Target, a DUF2513 domain-containing protein from Pseudomonas: MKRNWNYIKALLEQVEQANRKGILQEHALNVALGHDIHDPAKKEQATHALQLIVKEAFVESTVDASGVETLISLTWRGHDLLDDMRANVARYEFKHFH

Starting antibody Fv, numbered sequentially along each chain: VH: QVQLQESGPGLVKPSETLSLTCTVSGFSVSDFAYHWVRQAPGKGLEWLGVITTTLRTYYNTPFTSRLTISVDTSKNQFSLKLSSVTAADTAVYYCARVEDEALEHWGQGTLVTVSS VL: EIVLTQSPDFQSVTPKEKVTITCRASQSVGNDLHWYQQKPDQSPKLLIKHVSESLSGIPSRFSGSGSGTDFTLTINSLEAEDAATYYCQQMDERPPTFGQGTKLEIK

All structures and binding changes described here are computed predictions, not laboratory measurements.

## Trial 1: heavy His35 and Leu55

Against the starting design, heavy His35Ala with heavy Leu55Trp is predicted to make a far poorer binder. Heavy His35 rests against target Ser66 and hydrogen-bonds to its backbone, while heavy Leu55 lies against target Gln51. The variant cannot be placed reliably, so the lost imidazole and the added bulk are both suspects. The starting sequence remains the working design.

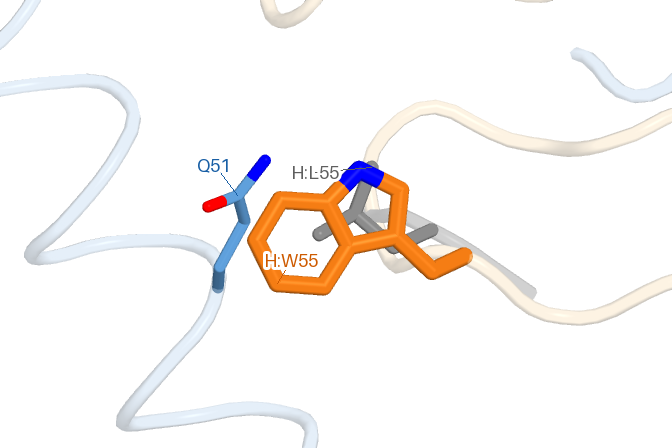
Heavy Leu55Trp beside target Gln51, with the old side chain gray, the new one orange and the target blue. These views use one predicted model apiece and draw its polar contacts as dashes; a bond that most other predictions lack is treated as absent in the text.

## Trial 2: heavy His35 and light Arg94

After heavy His35Gly and light Arg94Ser, predicted affinity is much lower. Light Arg94 hydrogen-bonds to the backbone of target Val63 and Asp64 and leans on target Ala65, so both edits remove side chains that hold the same turn. No dependable complex emerges to apportion the loss, and both are dropped.

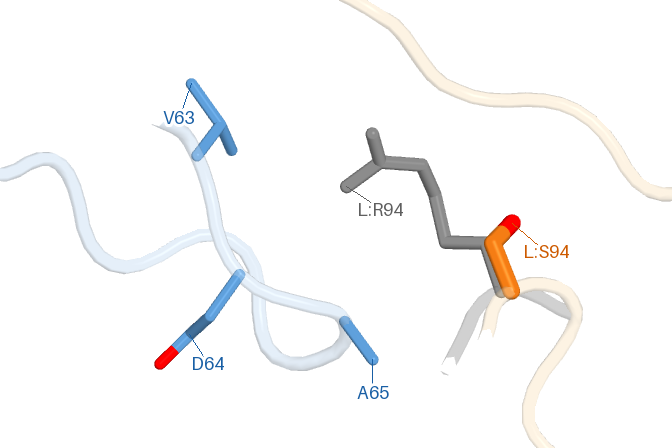
Light Arg94Ser, overlaid on the earlier pose, with target Val63, Asp64 and Ala65.

## Trial 3: heavy Val98

Under heavy Val98Tyr, modelled binding is far worse. The valine sits against target Ser66, where there may be no room for an aromatic ring, though the variant's position is too uncertain to show a clash. Valine stays.

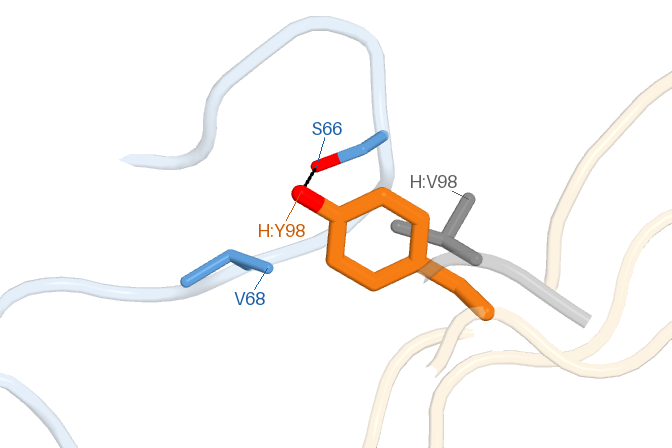
Heavy Val98Tyr with target Ser66 and Val68.

## Trial 4: light Arg94

The model suggests that light Arg94Tyr leaves affinity far lower than before. Arginine offers several hydrogen-bond donors to the backbone of target Val63 and Asp64, which a single hydroxyl on a rigid ring probably cannot replace. There is no trustworthy structure to check this against, and the edit is discarded.

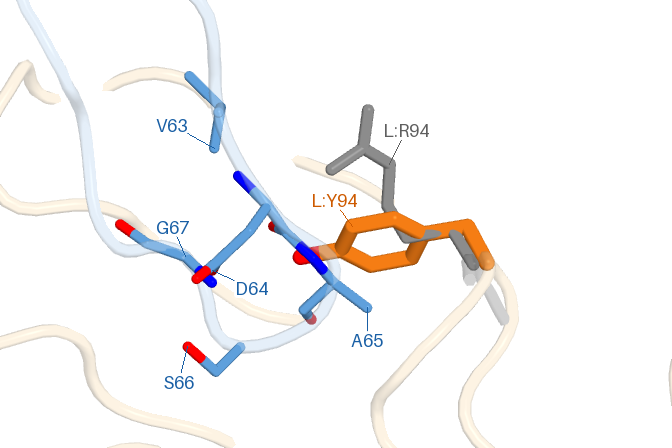
Light Arg94Tyr, superposed on the earlier pose, with target Val63 through Gly67.

## Trial 5: heavy His35

Against the working design, heavy His35Tyr is predicted to give a much poorer binder. Tyrosine is also aromatic and polar, but it is longer and presumably cannot reproduce the hydrogen bond to the backbone of target Ser66. The variant finds no convincing placement, and histidine is retained.

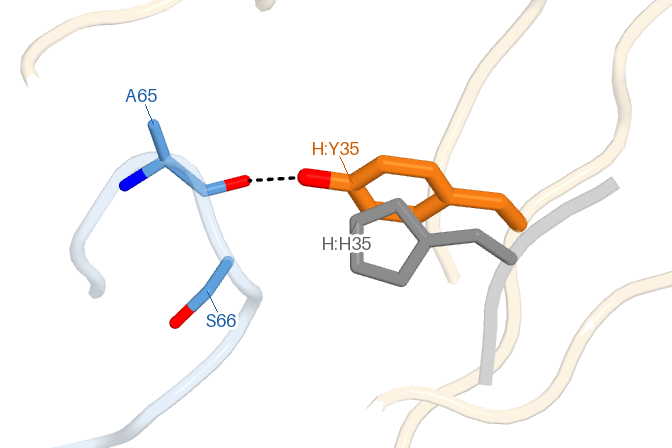
Heavy His35Tyr with target Ala65 and Ser66.

## Trial 6: light Arg94

After light Arg94Ile, computed affinity is far lower. Isoleucine could in principle cover target Ala65, but its side chain has nothing to donate to the neighbouring backbone. Although the variant's contacts are unresolved, hydrophobic surface alone seems insufficient here, and arginine stays.

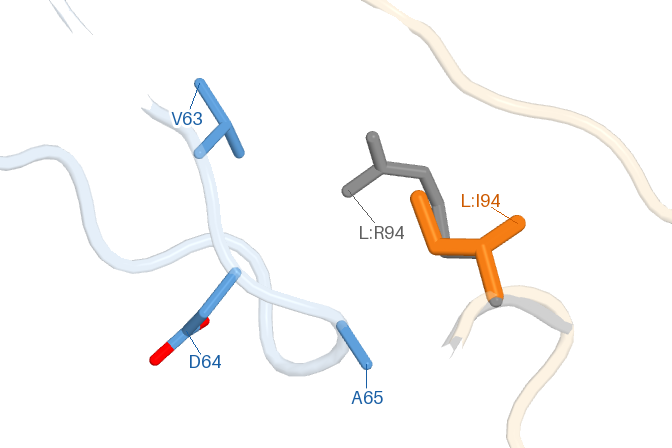
Light Arg94Ile, laid onto the earlier pose, with target Val63, Asp64 and Ala65.

## Trial 7: heavy Glu101 and light Arg94

Under heavy Glu101Lys and light Arg94Leu, predicted binding is worse. Heavy Glu101 puts a negative charge near target Asp64, whereas the lysine forms a salt bridge with it and touches target Ser66. Light Leu94 still meets target Ala65 but lacks the backbone hydrogen bonds. The likely reading is that their loss outweighs a sensible charge reversal. Neither edit is kept.

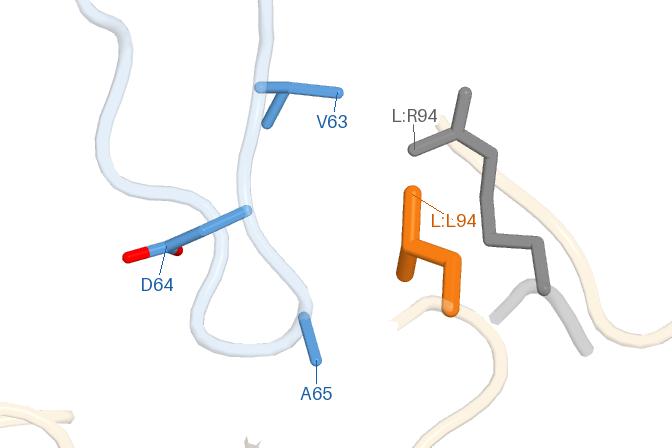
Light Arg94Leu with target Val63, Asp64 and Ala65.

## Trial 8: heavy His35, Thr52 and Leu55

The model suggests that heavy His35Asp, Thr52Lys and Leu55Asp together leave affinity much lower. The original residues lie against target Ser66, Gly67 and Gln51, respectively, and burying charges at such close contacts could be costly. With no reliable geometry, and the histidine replaced again, no single cause can be picked out. All three are dropped.

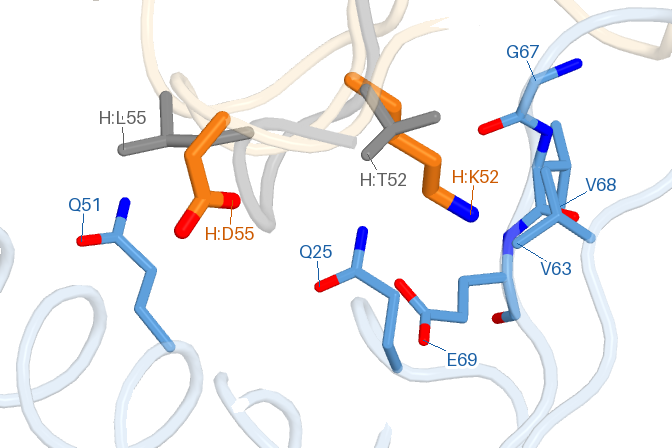
Heavy Thr52Lys and Leu55Asp, overlaid on the earlier pose, with target residues including Gln51, Gly67 and Glu69.

## Trial 9: heavy Asp31 and Glu101

Against the working design, heavy Asp31Trp with heavy Glu101Lys is predicted to make a far better binder. Heavy Asp31 gives up its salt bridge to target Lys43, but the indole spreads over target Pro40 and Lys43 and hydrogen-bonds to Glu44 on the same helix. Heavy Lys101 again replaces repulsion from target Asp64 with a salt bridge, this time with light Arg94 intact. Either edit or both may account for the gain, and the pair enters the working design.

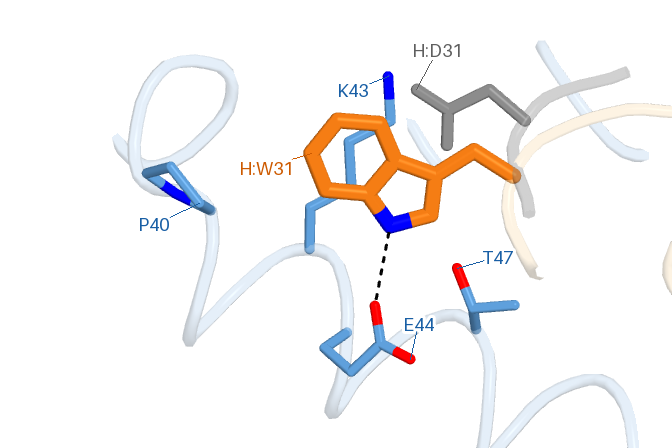
Heavy Asp31Trp with target Pro40, Lys43, Glu44 and Thr47.

## Trial 10: heavy Leu55 and Arg56

After heavy Leu55Tyr and Arg56Tyr, expected affinity is much lower. Heavy Arg56 hydrogen-bonds to target Ser61 and pairs with target Glu69; its replacement makes no lasting contact, and heavy Tyr55 only grazes target Gln51. The loop also appears to shift: heavy Thr53 trades its backbone hydrogen bond to target Gln51 for one to target Gly67, and heavy Thr54 leaves target Leu50 and Val54. Both edits are discarded.

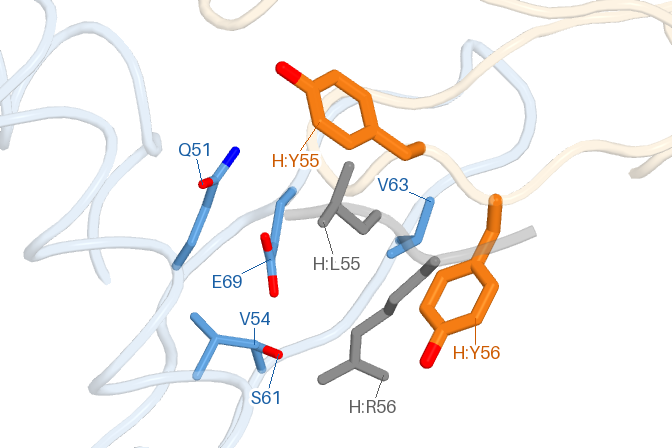
Heavy Arg56Tyr and Leu55Tyr with target Gln51, Val54, Ser61, Val63 and Glu69.

## Trial 11: heavy Thr53

Under heavy Thr53Val, modelled binding is better. Exchanging a hydroxyl for a methyl turns a hydrogen bond with target Gln25 into a packing contact, while the backbone bond to target Gln51 survives. Perhaps the hydroxyl's bond never repaid the cost of shedding its water. Valine joins the working design.

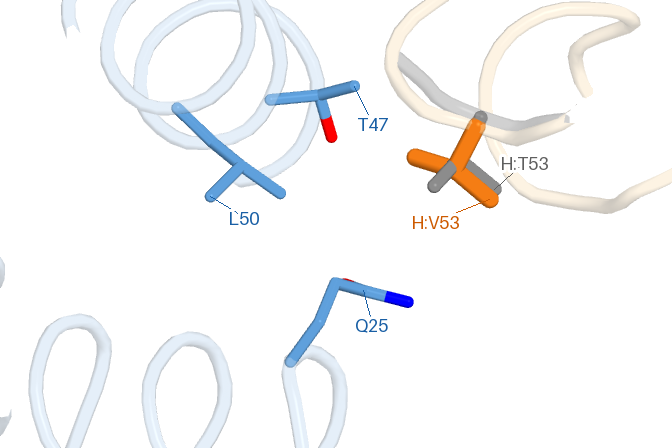
Heavy Thr53Val with target Gln25, Thr47 and Leu50.

## Trial 12: heavy Trp31 and Thr54

The model suggests that heavy Trp31Lys with heavy Thr54Ser leaves affinity lower than before. The lysine loses target Pro40 and Glu44, touching only the like-charged target Lys43. The serine still hydrogen-bonds to target Glu69 but no longer reaches target Leu50. Heavy Thr52 picks up target Glu69, while heavy Arg56 loses its salt bridge there. Thinner packing at both edited sites plausibly contributes, and neither edit is kept.

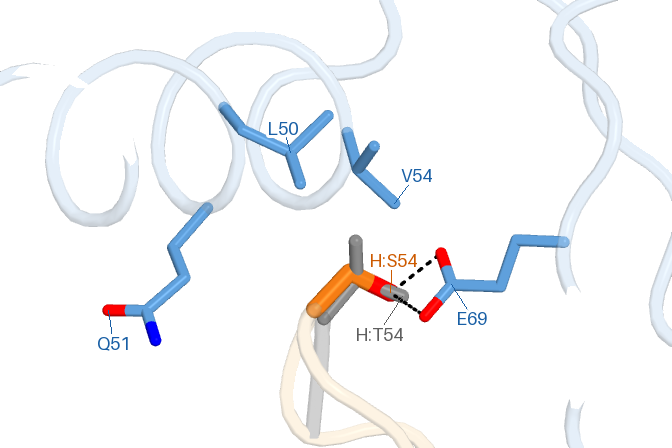
Heavy Thr54Ser with target Leu50, Gln51, Val54 and Glu69.

## Trial 13: heavy Thr54

Against the working design, heavy Thr54Ile is predicted to give a far poorer binder. Isoleucine contacts target Gln51, Val54 and Glu69, but loses target Leu50 and the hydrogen bond to the glutamate. Heavy Arg56 also lets go of target Ser61. Unlike its neighbour at heavy position 53, this threonine seems to be needed for its hydroxyl, its compact shape or both, and it stays.

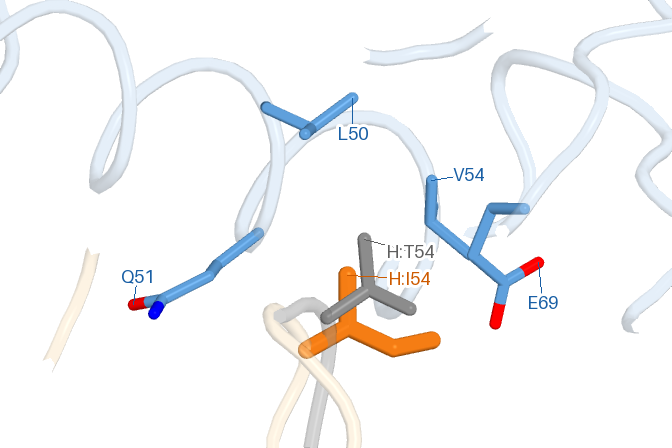
Heavy Thr54Ile with target Leu50, Gln51, Val54 and Glu69.

## Trial 14: heavy His35 and Thr54

After heavy His35Ser and Thr54Leu, computed affinity is far lower. Leucine reaches widely, across target Gln25, Leu50, Gln51, Val54 and Glu69, and its loop makes new hydrogen bonds to that glutamate. But the threonine hydroxyl is gone, heavy Ser35 fails to hold target Ser66, and heavy Ala33 parts from target Gly67. The added contacts apparently cannot compensate, and both edits are dropped.

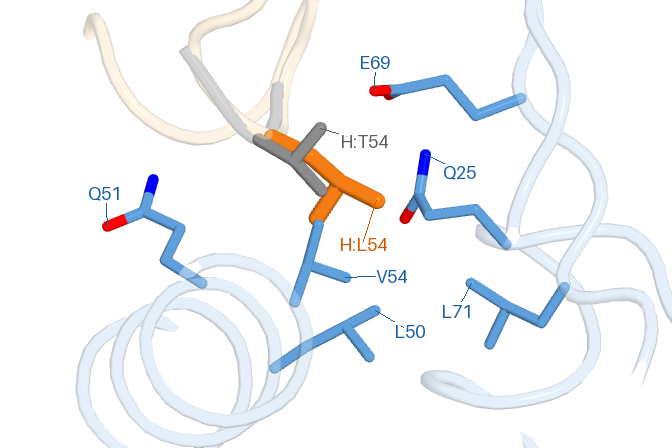
Heavy Thr54Leu with target Gln25, Leu50, Gln51, Val54, Glu69 and Leu71.

## Trial 15: heavy Leu55 and light Glu93

Under heavy Leu55Phe and light Glu93Asp, predicted binding is essentially unaffected. Phenylalanine lies against target Gln51 as leucine does, and either acid merely brushes target Ala65. A new contact between heavy Trp31 and target Thr47 brings no evident benefit, so the working design stands.

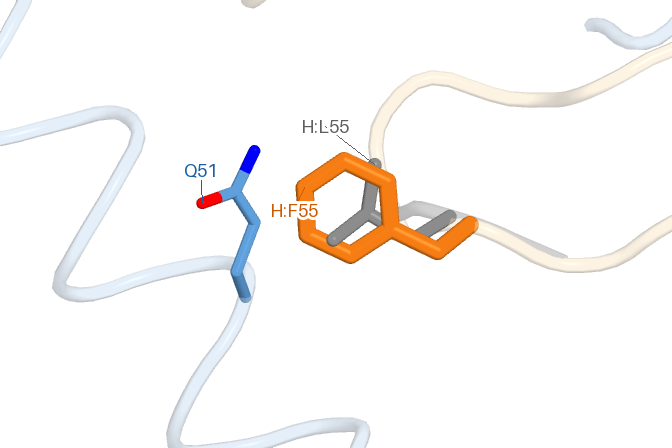
Heavy Leu55Phe with target Gln51.

## Trial 16: heavy Trp31 and light Asp92

The model suggests that heavy Trp31Phe with light Asp92Tyr lowers affinity. Phenylalanine meets target Lys43 and Thr47, but loses target Pro40 and has no NH to offer target Glu44. Light position 92 hardly reaches target Ala65 with either side chain. The lost indole is therefore the likelier cause, though the trial does not isolate it. Neither edit is kept.

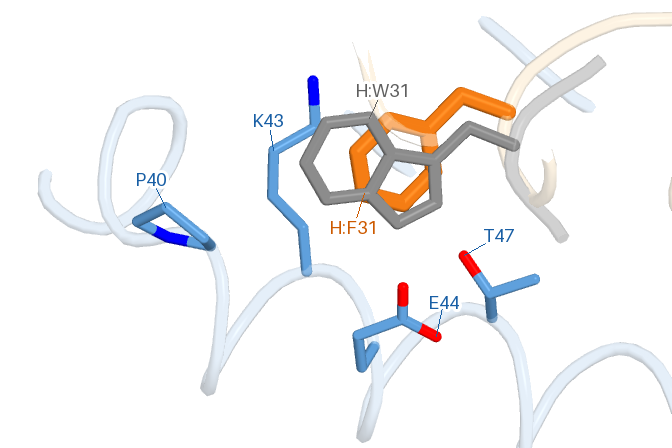
Heavy Trp31Phe with target Pro40, Lys43, Glu44 and Thr47.

## Trial 17: heavy Ser28 and Arg56, light Asp32

Against the working design, heavy Ser28Leu, heavy Arg56Lys and light Asp32Ala together are predicted to make a better binder. Heavy Leu28 exchanges a hydrogen bond to target Glu44 for packing across target Pro40, Lys43 and Glu44. Heavy Trp31 leaves that proline and gains the hydrophobic target residues Leu29, Leu33 and Ile37. Heavy Lys56 preserves the bonds to target Ser61 and Glu69, and light position 32 has no persistent contact before or after. The new packing is the most plausible source of the gain, but the edits are not tested separately. All three are carried forward.

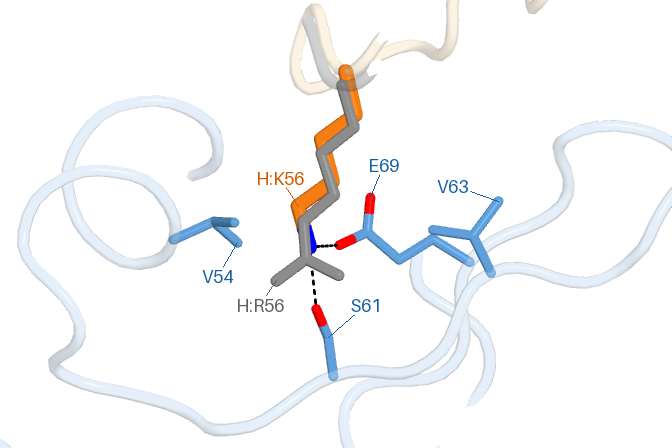
Heavy Arg56Lys with target Val54, Ser61, Val63 and Glu69.

## What this target wants

The best design overall carries heavy Ser28Leu, Asp31Trp, Thr53Val, Arg56Lys and Glu101Lys, plus light Asp32Ala. Its interface is modelled with confidence, and it is predicted to bind far better than the start.

Final design: VH: QVQLQESGPGLVKPSETLSLTCTVSGFLVSWFAYHWVRQAPGKGLEWLGVITVTLKTYYNTPFTSRLTISVDTSKNQFSLKLSSVTAADTAVYYCARVEDKALEHWGQGTLVTVSS VL: EIVLTQSPDFQSVTPKEKVTITCRASQSVGNALHWYQQKPDQSPKLLIKHVSESLSGIPSRFSGSGSGTDFTLTINSLEAEDAATYYCQQMDERPPTFGQGTKLEIK

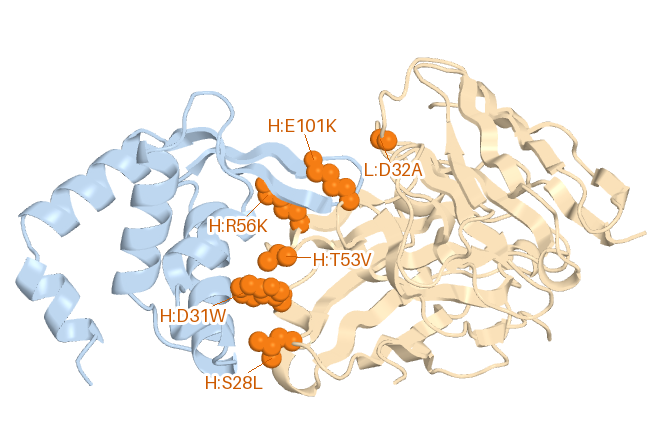
The final complex, with the target pale blue, the binder pale orange and side chains that differ from the start as orange spheres.

The predictions favor a precise grip on the turn from target Val63 to Gly67. Heavy His35 and light Arg94 supply hydrogen bonds to its backbone, and every variant replacing either fares worse. Beside them, the preference is for a compact side chain at heavy 98 and, apparently, a positive charge at heavy 101 facing target Asp64.

Around target Glu69, they favor threonine at heavy 54, which both packs and hydrogen-bonds, and a long cation, arginine or lysine, at heavy 56. Along the target's helices they favor nonpolar surface: valine at heavy 53, leucine or phenylalanine at heavy 55 and, judging from combined edits, tryptophan at heavy 31 with leucine at heavy 28.

The changes to avoid, on these predictions, are tyrosine at heavy 35, heavy 98 or light 94, larger aliphatic side chains at heavy 54, and probably an acid facing target Asp64, an uncharged residue at heavy 56 or a smaller replacement for heavy Trp31.